Q: What are the sequences, and how does the starting design sit on its target?

A: The target is a bacterial DUF6883 domain-containing protein, or possibly one domain of it: MRIRPDATISRDKLVKYLLVSRPWDDKSVFLSRAGYTLANPDDLEHAIRELAASVGASEDARNEYGVFWRVEGELVGPLARLAVELIWMRRQINERFPFVALKPRRVPKKPAKPGDSHVA

The starting binder is a nanobody (VHH): DVQLQESGGGLVQAGGSLRLSCAASGSTISDYGVGWWRQAPGKEREFVARIRKGTTTILADSVKGRFTISIDSAENTLALQMNRLKPEDTAVYYCFAVGSGAYWGQGTQVTVSS

Structure prediction before any mutation:
Amino acid sequence: MRIRPDATISRDKLVKYLLVSRPWDDKSVFLSRAGYTLANPDDLEHAIRELAASVGASEDARNEYGVFWRVEGELVGPLARLAVELIWMRRQINERFPFVALKPRRVPKKPAKPGDSHVA
Amino acid sequence: DVQLQESGGGLVQAGGSLRLSCAASGSTISDYGVGWWRQAPGKEREFVARIRKGTTTILADSVKGRFTISIDSAENTLALQMNRLKPEDTAVYYCFAVGSGAYWGQGTQVTVSS
Repeated sequence: MRIRPDATISRDKLVKYLLVSRPWDDKSVFLSRAGYTLANPDDLEHAIRELAASVGASEDARNEYGVFWRVEGELVGPLARLAVELIWMRRQINERFPFVALKPRRVPKKPAKPGDSHVA
Repeated sequence: DVQLQESGGGLVQAGGSLRLSCAASGSTISDYGVGWWRQAPGKEREFVARIRKGTTTILADSVKGRFTISIDSAENTLALQMNRLKPEDTAVYYCFAVGSGAYWGQGTQVTVSS
């Protein structure tokens, strides 16, 4: 399944949350590595839509309010590509399909270090 | 809404060139962020290039120096010039337009023989 072309991306999600430095769940440093900042929020919105339209979505979760769909891929920016998950929700009560979250995907494997079995 | 139609795909020998075109109808292409993705058999769809009026073009590392993306506003078309083609460039190439929504064409096959 692919995310619908008219799926909603809140402007406030971009300019008040994703691109703003936060003490908790801060995505702004991560996104800045690809070149996305408060200077180009429309470019981030377009990159999110582009990725969501380009790869398939899989069901992530369900609750009484709807179904969550996950898009996994690389968010392409002017400076770099970022491994991400995009979370969307198909609401039960209407046809809107809001964008919920952007999460960094885990790097494949951290570099191995001899003796790195315990933190001291 | 915008409707997109790719053309210019085909069979070419390694080292050759192709020029893909994407014709837009229903809207002005320069009002969108536009680009190309490709999908090889058995692989995930992969970003190729993006261009938006007033911003820098973006190319995938695998095609930098070989591919050029451009908009022709007068013809309302997007082009991808592909030079020094390699067998790994073999894929279906999809045109994209992104604005308040996201739209794509049906794709055009590019096959590069060794």

Numbering runs sequentially along each chain, with no antibody scheme. All structures and changes in binding described here are computed, not measured.

The binder lies across a helical stretch of the target. In its CDR2, Arg52 forms a salt bridge with target Asp43, Arg50 forms one with target Glu50, and Ile58 rests on target Pro78. In CDR3, Phe96 meets target Ala53, Val98 lies against target His46, Arg49 and Glu50, and the backbone hydrogen-bonds to target Arg49 and Pro5. The binder's framework adds Trp37, Phe47 and Trp104.

Q: What happens with p.Thr55Arg in CDR2 and p.Gly99Asp in CDR3?

A: Predicted affinity falls sharply, and the variant cannot be placed with confidence. Binder Thr55 has no stable contact, and Gly99 only grazes target His46 and Arg49. The loop may need glycine's flexibility, but either new charged residue could be responsible.

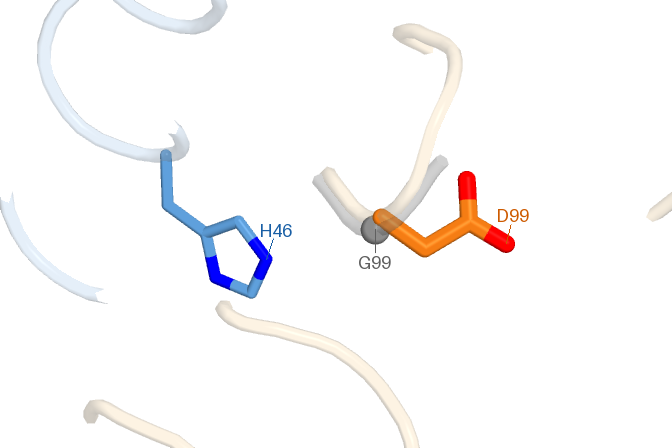
Close-up of p.Gly99Asp laid onto the earlier design's pose, with the old side chain gray, the new one orange and target His46 blue. Here and below, any dashes link polar atoms that lie close in one sampled model; the text goes by what most predictions agree on, which may be fewer bonds.

Q: And p.Phe96Leu, at the base of CDR3?

A: The modelled interaction gets much stronger. Phenylalanine lies against target Ala53, whereas leucine lies against Glu50. Binder Phe47 also gains contact with Glu50, and binder Arg50 reaches target Tyr36 and His46. Some contacts go, including the hydrogen bonds from binder Trp37 to Glu50 and from binder Ala102 to Pro5. The smaller side chain probably lets the helix settle more snugly. This variant becomes the incumbent, the best design so far and the base for further substitutions.

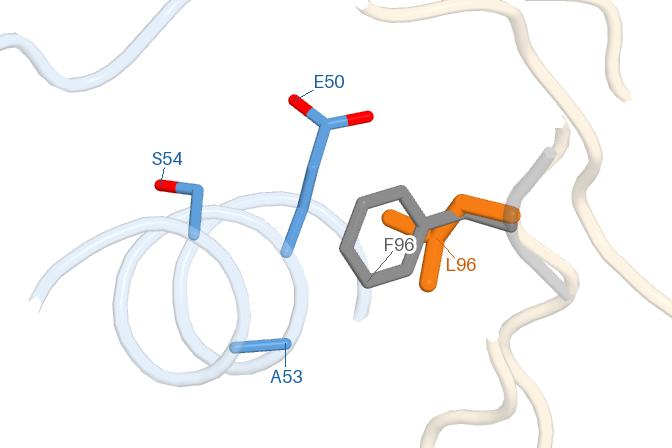
Close-up of p.Phe96Leu with target Glu50, Ala53 and Ser54.

Q: How do p.Arg50Thr and p.Ile58Ser fare together in CDR2?

A: They are predicted to bind far worse, with no reliable pose. In the incumbent, binder Arg50 pairs with target Glu50 and hydrogen-bonds to Tyr36 and the Val76 backbone, while Ile58 covers target Gly77 and Pro78. Short hydroxyl side chains seem unlikely to replace either that reach and charge or that nonpolar surface.

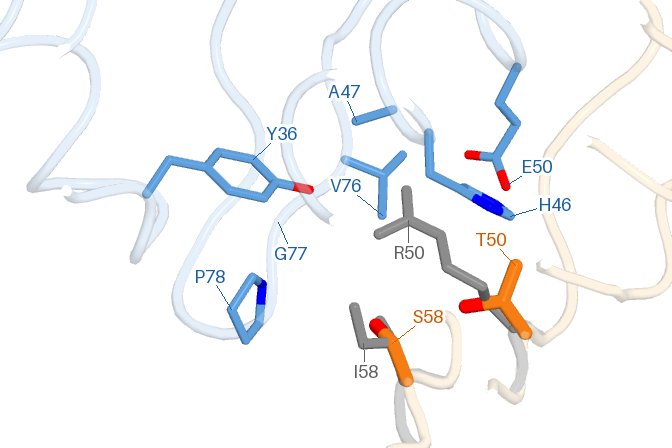
Close-up of p.Arg50Thr and p.Ile58Ser laid onto the earlier design's pose, with target Tyr36, Glu50, Val76 and Pro78 among the residues drawn.

Q: What about p.Ser100Asn in CDR3?

A: Predicted affinity is essentially unchanged, and the incumbent stays. Both residues hydrogen-bond to target Arg49 through their backbone, which presumably explains why exchanging small polar side chains matters little.

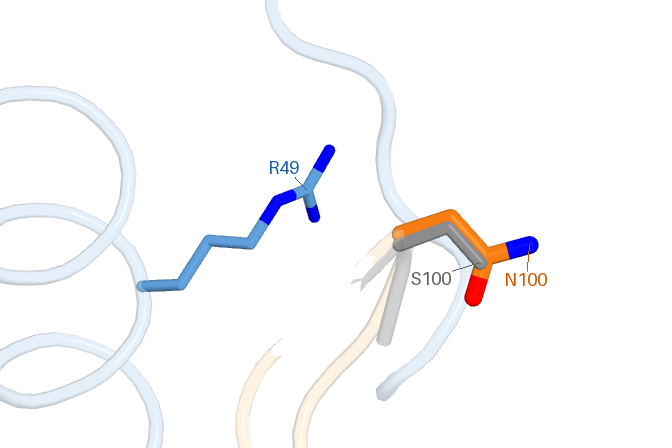
Close-up of p.Ser100Asn with target Arg49.

Q: What does p.Gly33Leu do in CDR1?

A: Predicted affinity decreases. Leucine presses against target His46, which glycine only brushes. Although some neighbours gain contacts, binder Arg50 loses His46, Phe47 loses target Glu50, and Arg52 loses target Asp42. The bulky side chain may fill the gap at the cost of the surrounding fit.

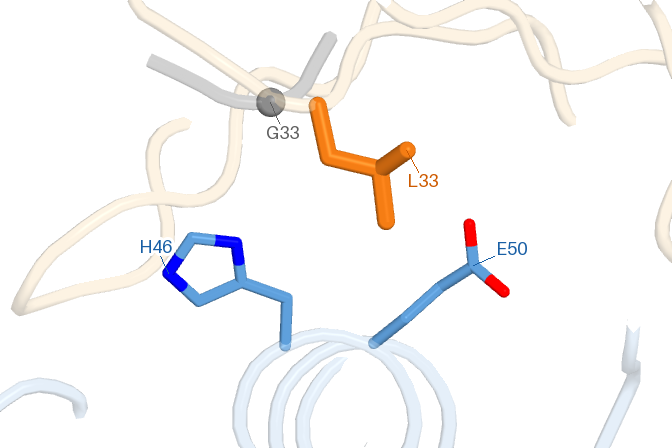
Close-up of p.Gly33Leu with target His46 and Glu50.

Q: And p.Gly33Asp with its neighbour p.Val34Ala?

A: The modelled interaction gets weaker. Binder Asp33 hydrogen-bonds to target His46 but brings a negative charge close to target Asp43. Position 34 gives up its faint touch on His46, and binder Arg50 loses its bond to target Tyr36. Repulsion is a plausible cause, though trimming the valine could also unsettle the binder.

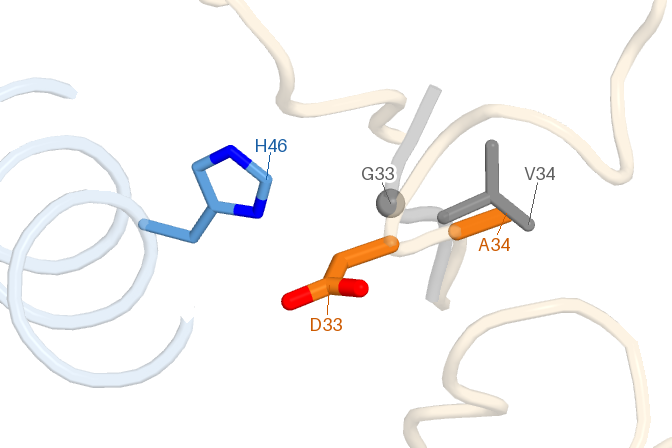
Close-up of p.Gly33Asp and p.Val34Ala with target His46.

Q: How does p.Ser100Phe compare with the incumbent?

A: It is predicted to bind worse. The backbone bond to target Arg49 persists and the ring finds no new partner, so the contacts do not explain the drop.

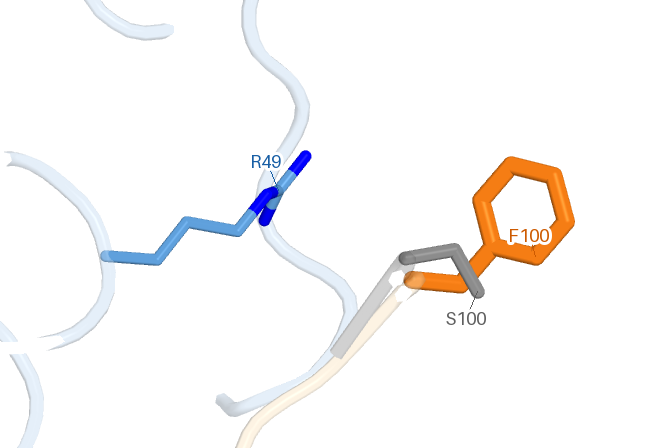
Close-up of p.Ser100Phe with target Arg49.

Q: What comes of p.Leu96Met?

A: Predicted affinity falls. Methionine lies against target Glu50 just as leucine does, and binder Val98 even gains contact there. The contacts offer no clear cause, but compact, branched leucine may fit better than a flexible chain.

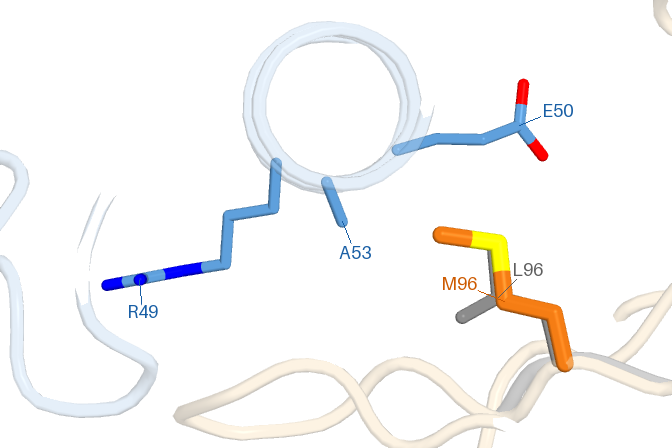
Close-up of p.Leu96Met with target Arg49, Glu50 and Ala53.

Q: What does p.Ile58Thr do in CDR2?

A: The modelled interaction becomes much weaker. Isoleucine sits firmly on target Gly77 and Pro78, whereas the smaller, more polar threonine only skims them. Binder Arg52 gains a salt bridge with target Asp42 but leaves His46, and binder Arg50 loses its bond to target Tyr36. This target loop seems to need a substantial nonpolar partner.

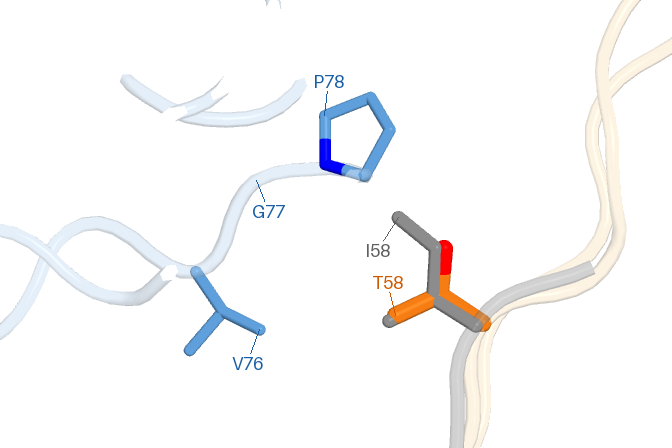
Close-up of p.Ile58Thr with target Val76, Gly77 and Pro78.

Q: And p.Ala102Phe in CDR3?

A: Predicted affinity holds about level, so the incumbent remains. Alanine makes only glancing contact, while phenylalanine lies against target Arg4, Pro5 and Ala53. There is room for a ring, but the extra contact brings no evident benefit.

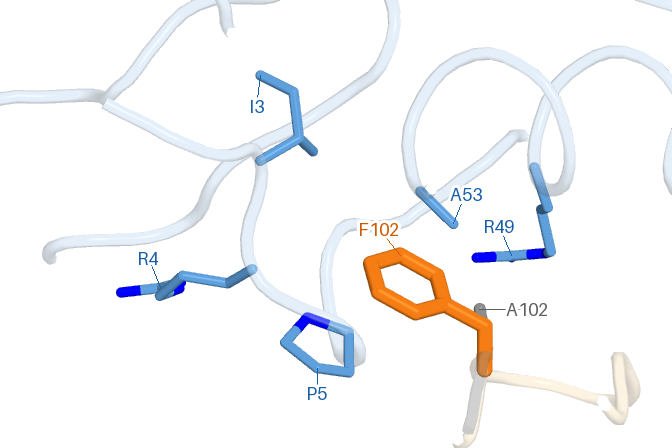
Close-up of p.Ala102Phe with nearby target residues, including Arg4, Pro5 and Ala53.

Q: What about p.Gly33Thr in CDR1 with p.Ser100Ala in CDR3?

A: Predicted affinity rises. Binder Thr33 both rests on target His46 and hydrogen-bonds to it, while Ala100 keeps the backbone bond to target Arg49. Binder Ala102 regains its backbone bond with target Pro5, although binder Arg50 and Arg52 no longer lie against His46. Threonine may suit the histidine by offering a polar partner without leucine's bulk or aspartate's charge, but neither substitution is tested alone. Both are carried forward in the new incumbent.

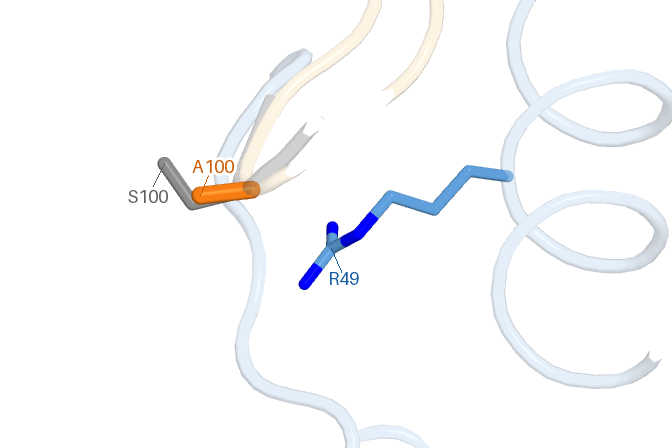
Close-up of p.Ser100Ala with target Arg49.

Q: What is the effect of p.Gly101Pro in CDR3?

A: The variant is predicted to bind worse. Proline sits against target Pro5, which glycine hardly reaches, but the flanking backbone bonds disappear: binder Ala100 to target Arg49, and binder Ala102 to Pro5. The rigid ring probably denies the loop the shape those bonds require.

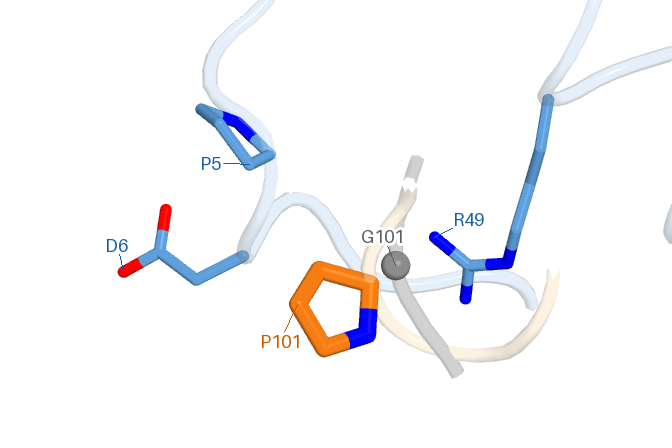
Close-up of p.Gly101Pro with target Pro5, Asp6 and Arg49.

Q: How does p.Ile58Thr fare on this incumbent?

A: Predicted affinity decreases here too, though less steeply. Firm contact with target Pro78 fades to a light touch, and binder Arg50 loses its bond to target Tyr36 and its side-by-side contact with Val76. The repeat suggests that isoleucine also helps hold the arginine in place.

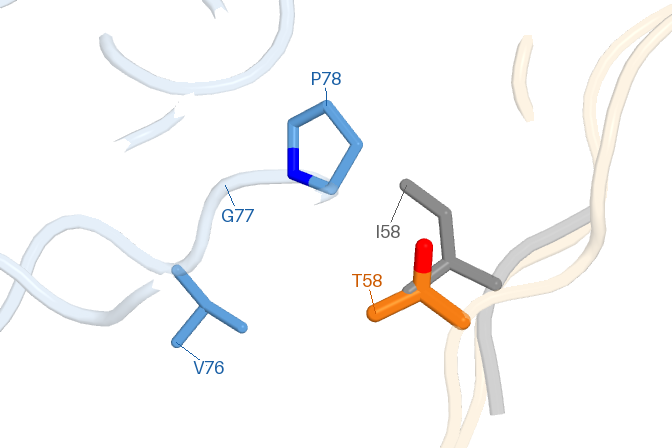
Close-up of p.Ile58Thr with target Val76, Gly77 and Pro78.

Q: And p.Leu96Tyr with p.Ala100Ile, both in CDR3?

A: Predicted affinity drops steeply, and no dependable pose emerges. In the incumbent, these positions supply the contact with target Glu50 and the backbone bond to Arg49. Phenylalanine is disfavored at each, so added bulk at either could be the cause.

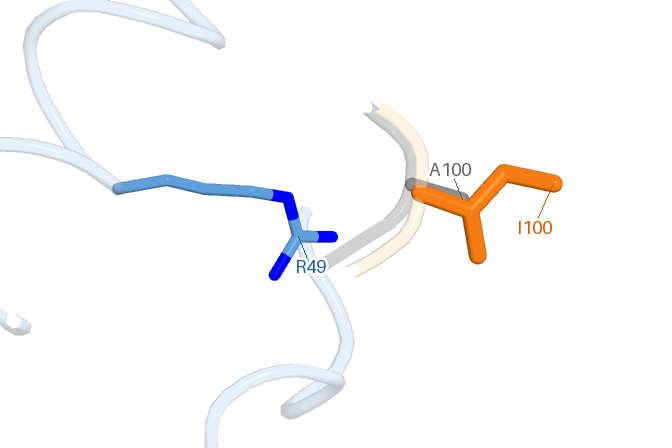
Close-up of p.Ala100Ile laid onto the earlier design's pose, with target Arg49.

Q: What happens with p.Thr33Val and p.Ala100Gly?

A: The modelled interaction gets far weaker. Valine is about threonine's size and still rests on target His46, but has no hydroxyl for the hydrogen bond. Binder Gly100 loses the backbone bond to target Arg49, perhaps because the loop becomes too mobile. The two losses cannot be weighed separately.

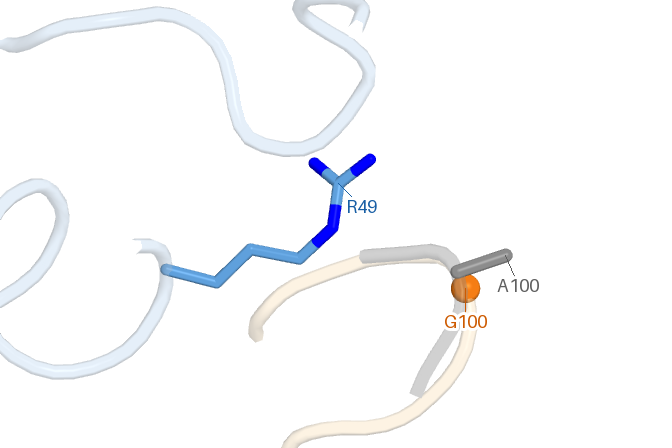
Close-up of p.Ala100Gly with target Arg49.

Q: What about p.Arg50Trp and p.Ile58Leu in CDR2?

A: This variant is predicted to bind much worse, and its placement is uncertain. Tryptophan cannot form the arginine's salt bridge with target Glu50 and is unlikely to bridge Tyr36 and the Val76 backbone. That is a likely cause, though leucine also changes the shape offered to target Pro78.

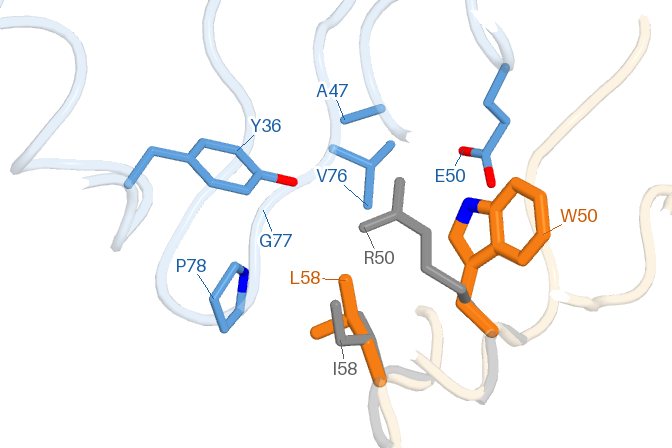
Close-up of p.Arg50Trp and p.Ile58Leu laid onto the earlier design's pose, with target Tyr36, Glu50, Val76 and Pro78 among the residues drawn.

Q: And p.Ile58Leu paired with p.Gly99Asn?

A: Predicted affinity falls. Leucine keeps the contact with target Pro78, and asparagine, like glycine, only skirts target Glu45, His46 and Arg49. However, binder Arg50 loses its bond to target Tyr36, and binder Val98 leaves target Glu50. Either substitution might be shifting its neighbours.

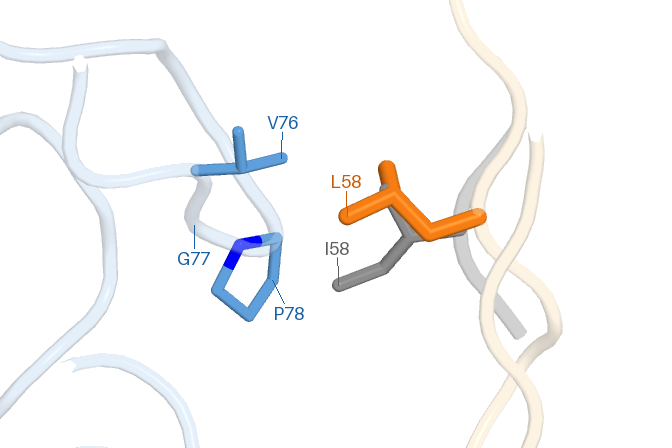
Close-up of p.Ile58Leu with target Val76, Gly77 and Pro78.

Q: How do p.Arg52Tyr in CDR2 and p.Gly101Arg in CDR3 fare?

A: Predicted affinity decreases greatly. Tyrosine lies against target Asp43 and Pro78 but forfeits the salt bridge to Asp43. Binder Arg101 leans on target Pro5 and Asp6, which glycine scarcely meets, without forming a salt bridge. Binder Arg50 also loses target Tyr36. The missing charge pair may matter, as may the loss of glycine from the loop.

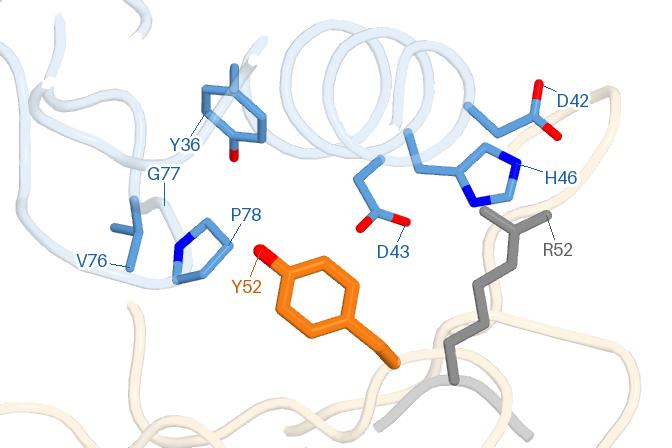
Close-up of p.Arg52Tyr with nearby target residues, including Asp42, Asp43, His46 and Pro78.

Q: Which design is best overall?

A: The incumbent carrying p.Gly33Thr, p.Phe96Leu and p.Ser100Ala. It is predicted to bind far better than the start, with a confidently modelled interface: DVQLQESGGGLVQAGGSLRLSCAASGSTISDYTVGWWRQAPGKEREFVARIRKGTTTILADSVKGRFTISIDSAENTLALQMNRLKPEDTAVYYCLAVGAGAYWGQGTQVTVSS

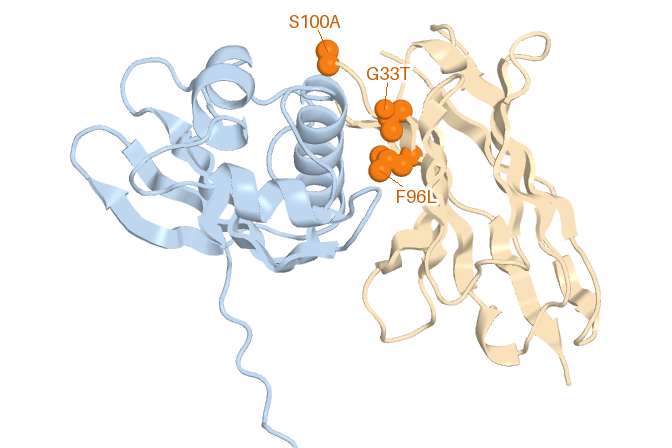
The whole final complex, with the target pale blue, the binder pale orange and the side chains that differ from the start as orange spheres.

Q: What does this target want from a binder?

A: The predictions favor positive charge facing the acidic helix: binder Arg50 for target Glu50, also reaching Tyr36 and Val76, and binder Arg52 for target Asp43. Both arginines are replaced only alongside other substitutions, so their importance is inferred. The clearest preferences are nonpolar, with Leu96 against target Glu50 and Ile58 against Pro78, supported by binder Trp37, Phe47, Val98 and Trp104.

Target His46 appears to suit a small, neutral hydrogen-bonding partner such as Thr33. CDR3 does best with small residues from 99 to 101, with its backbone reaching target Arg49 and Pro5, while position 102 tolerates a ring.

The predictions disfavor aromatics or methionine at binder position 96, small polar residues at 58, bulk at 33 or 100, proline at 101, and probably negative charge near target Asp43.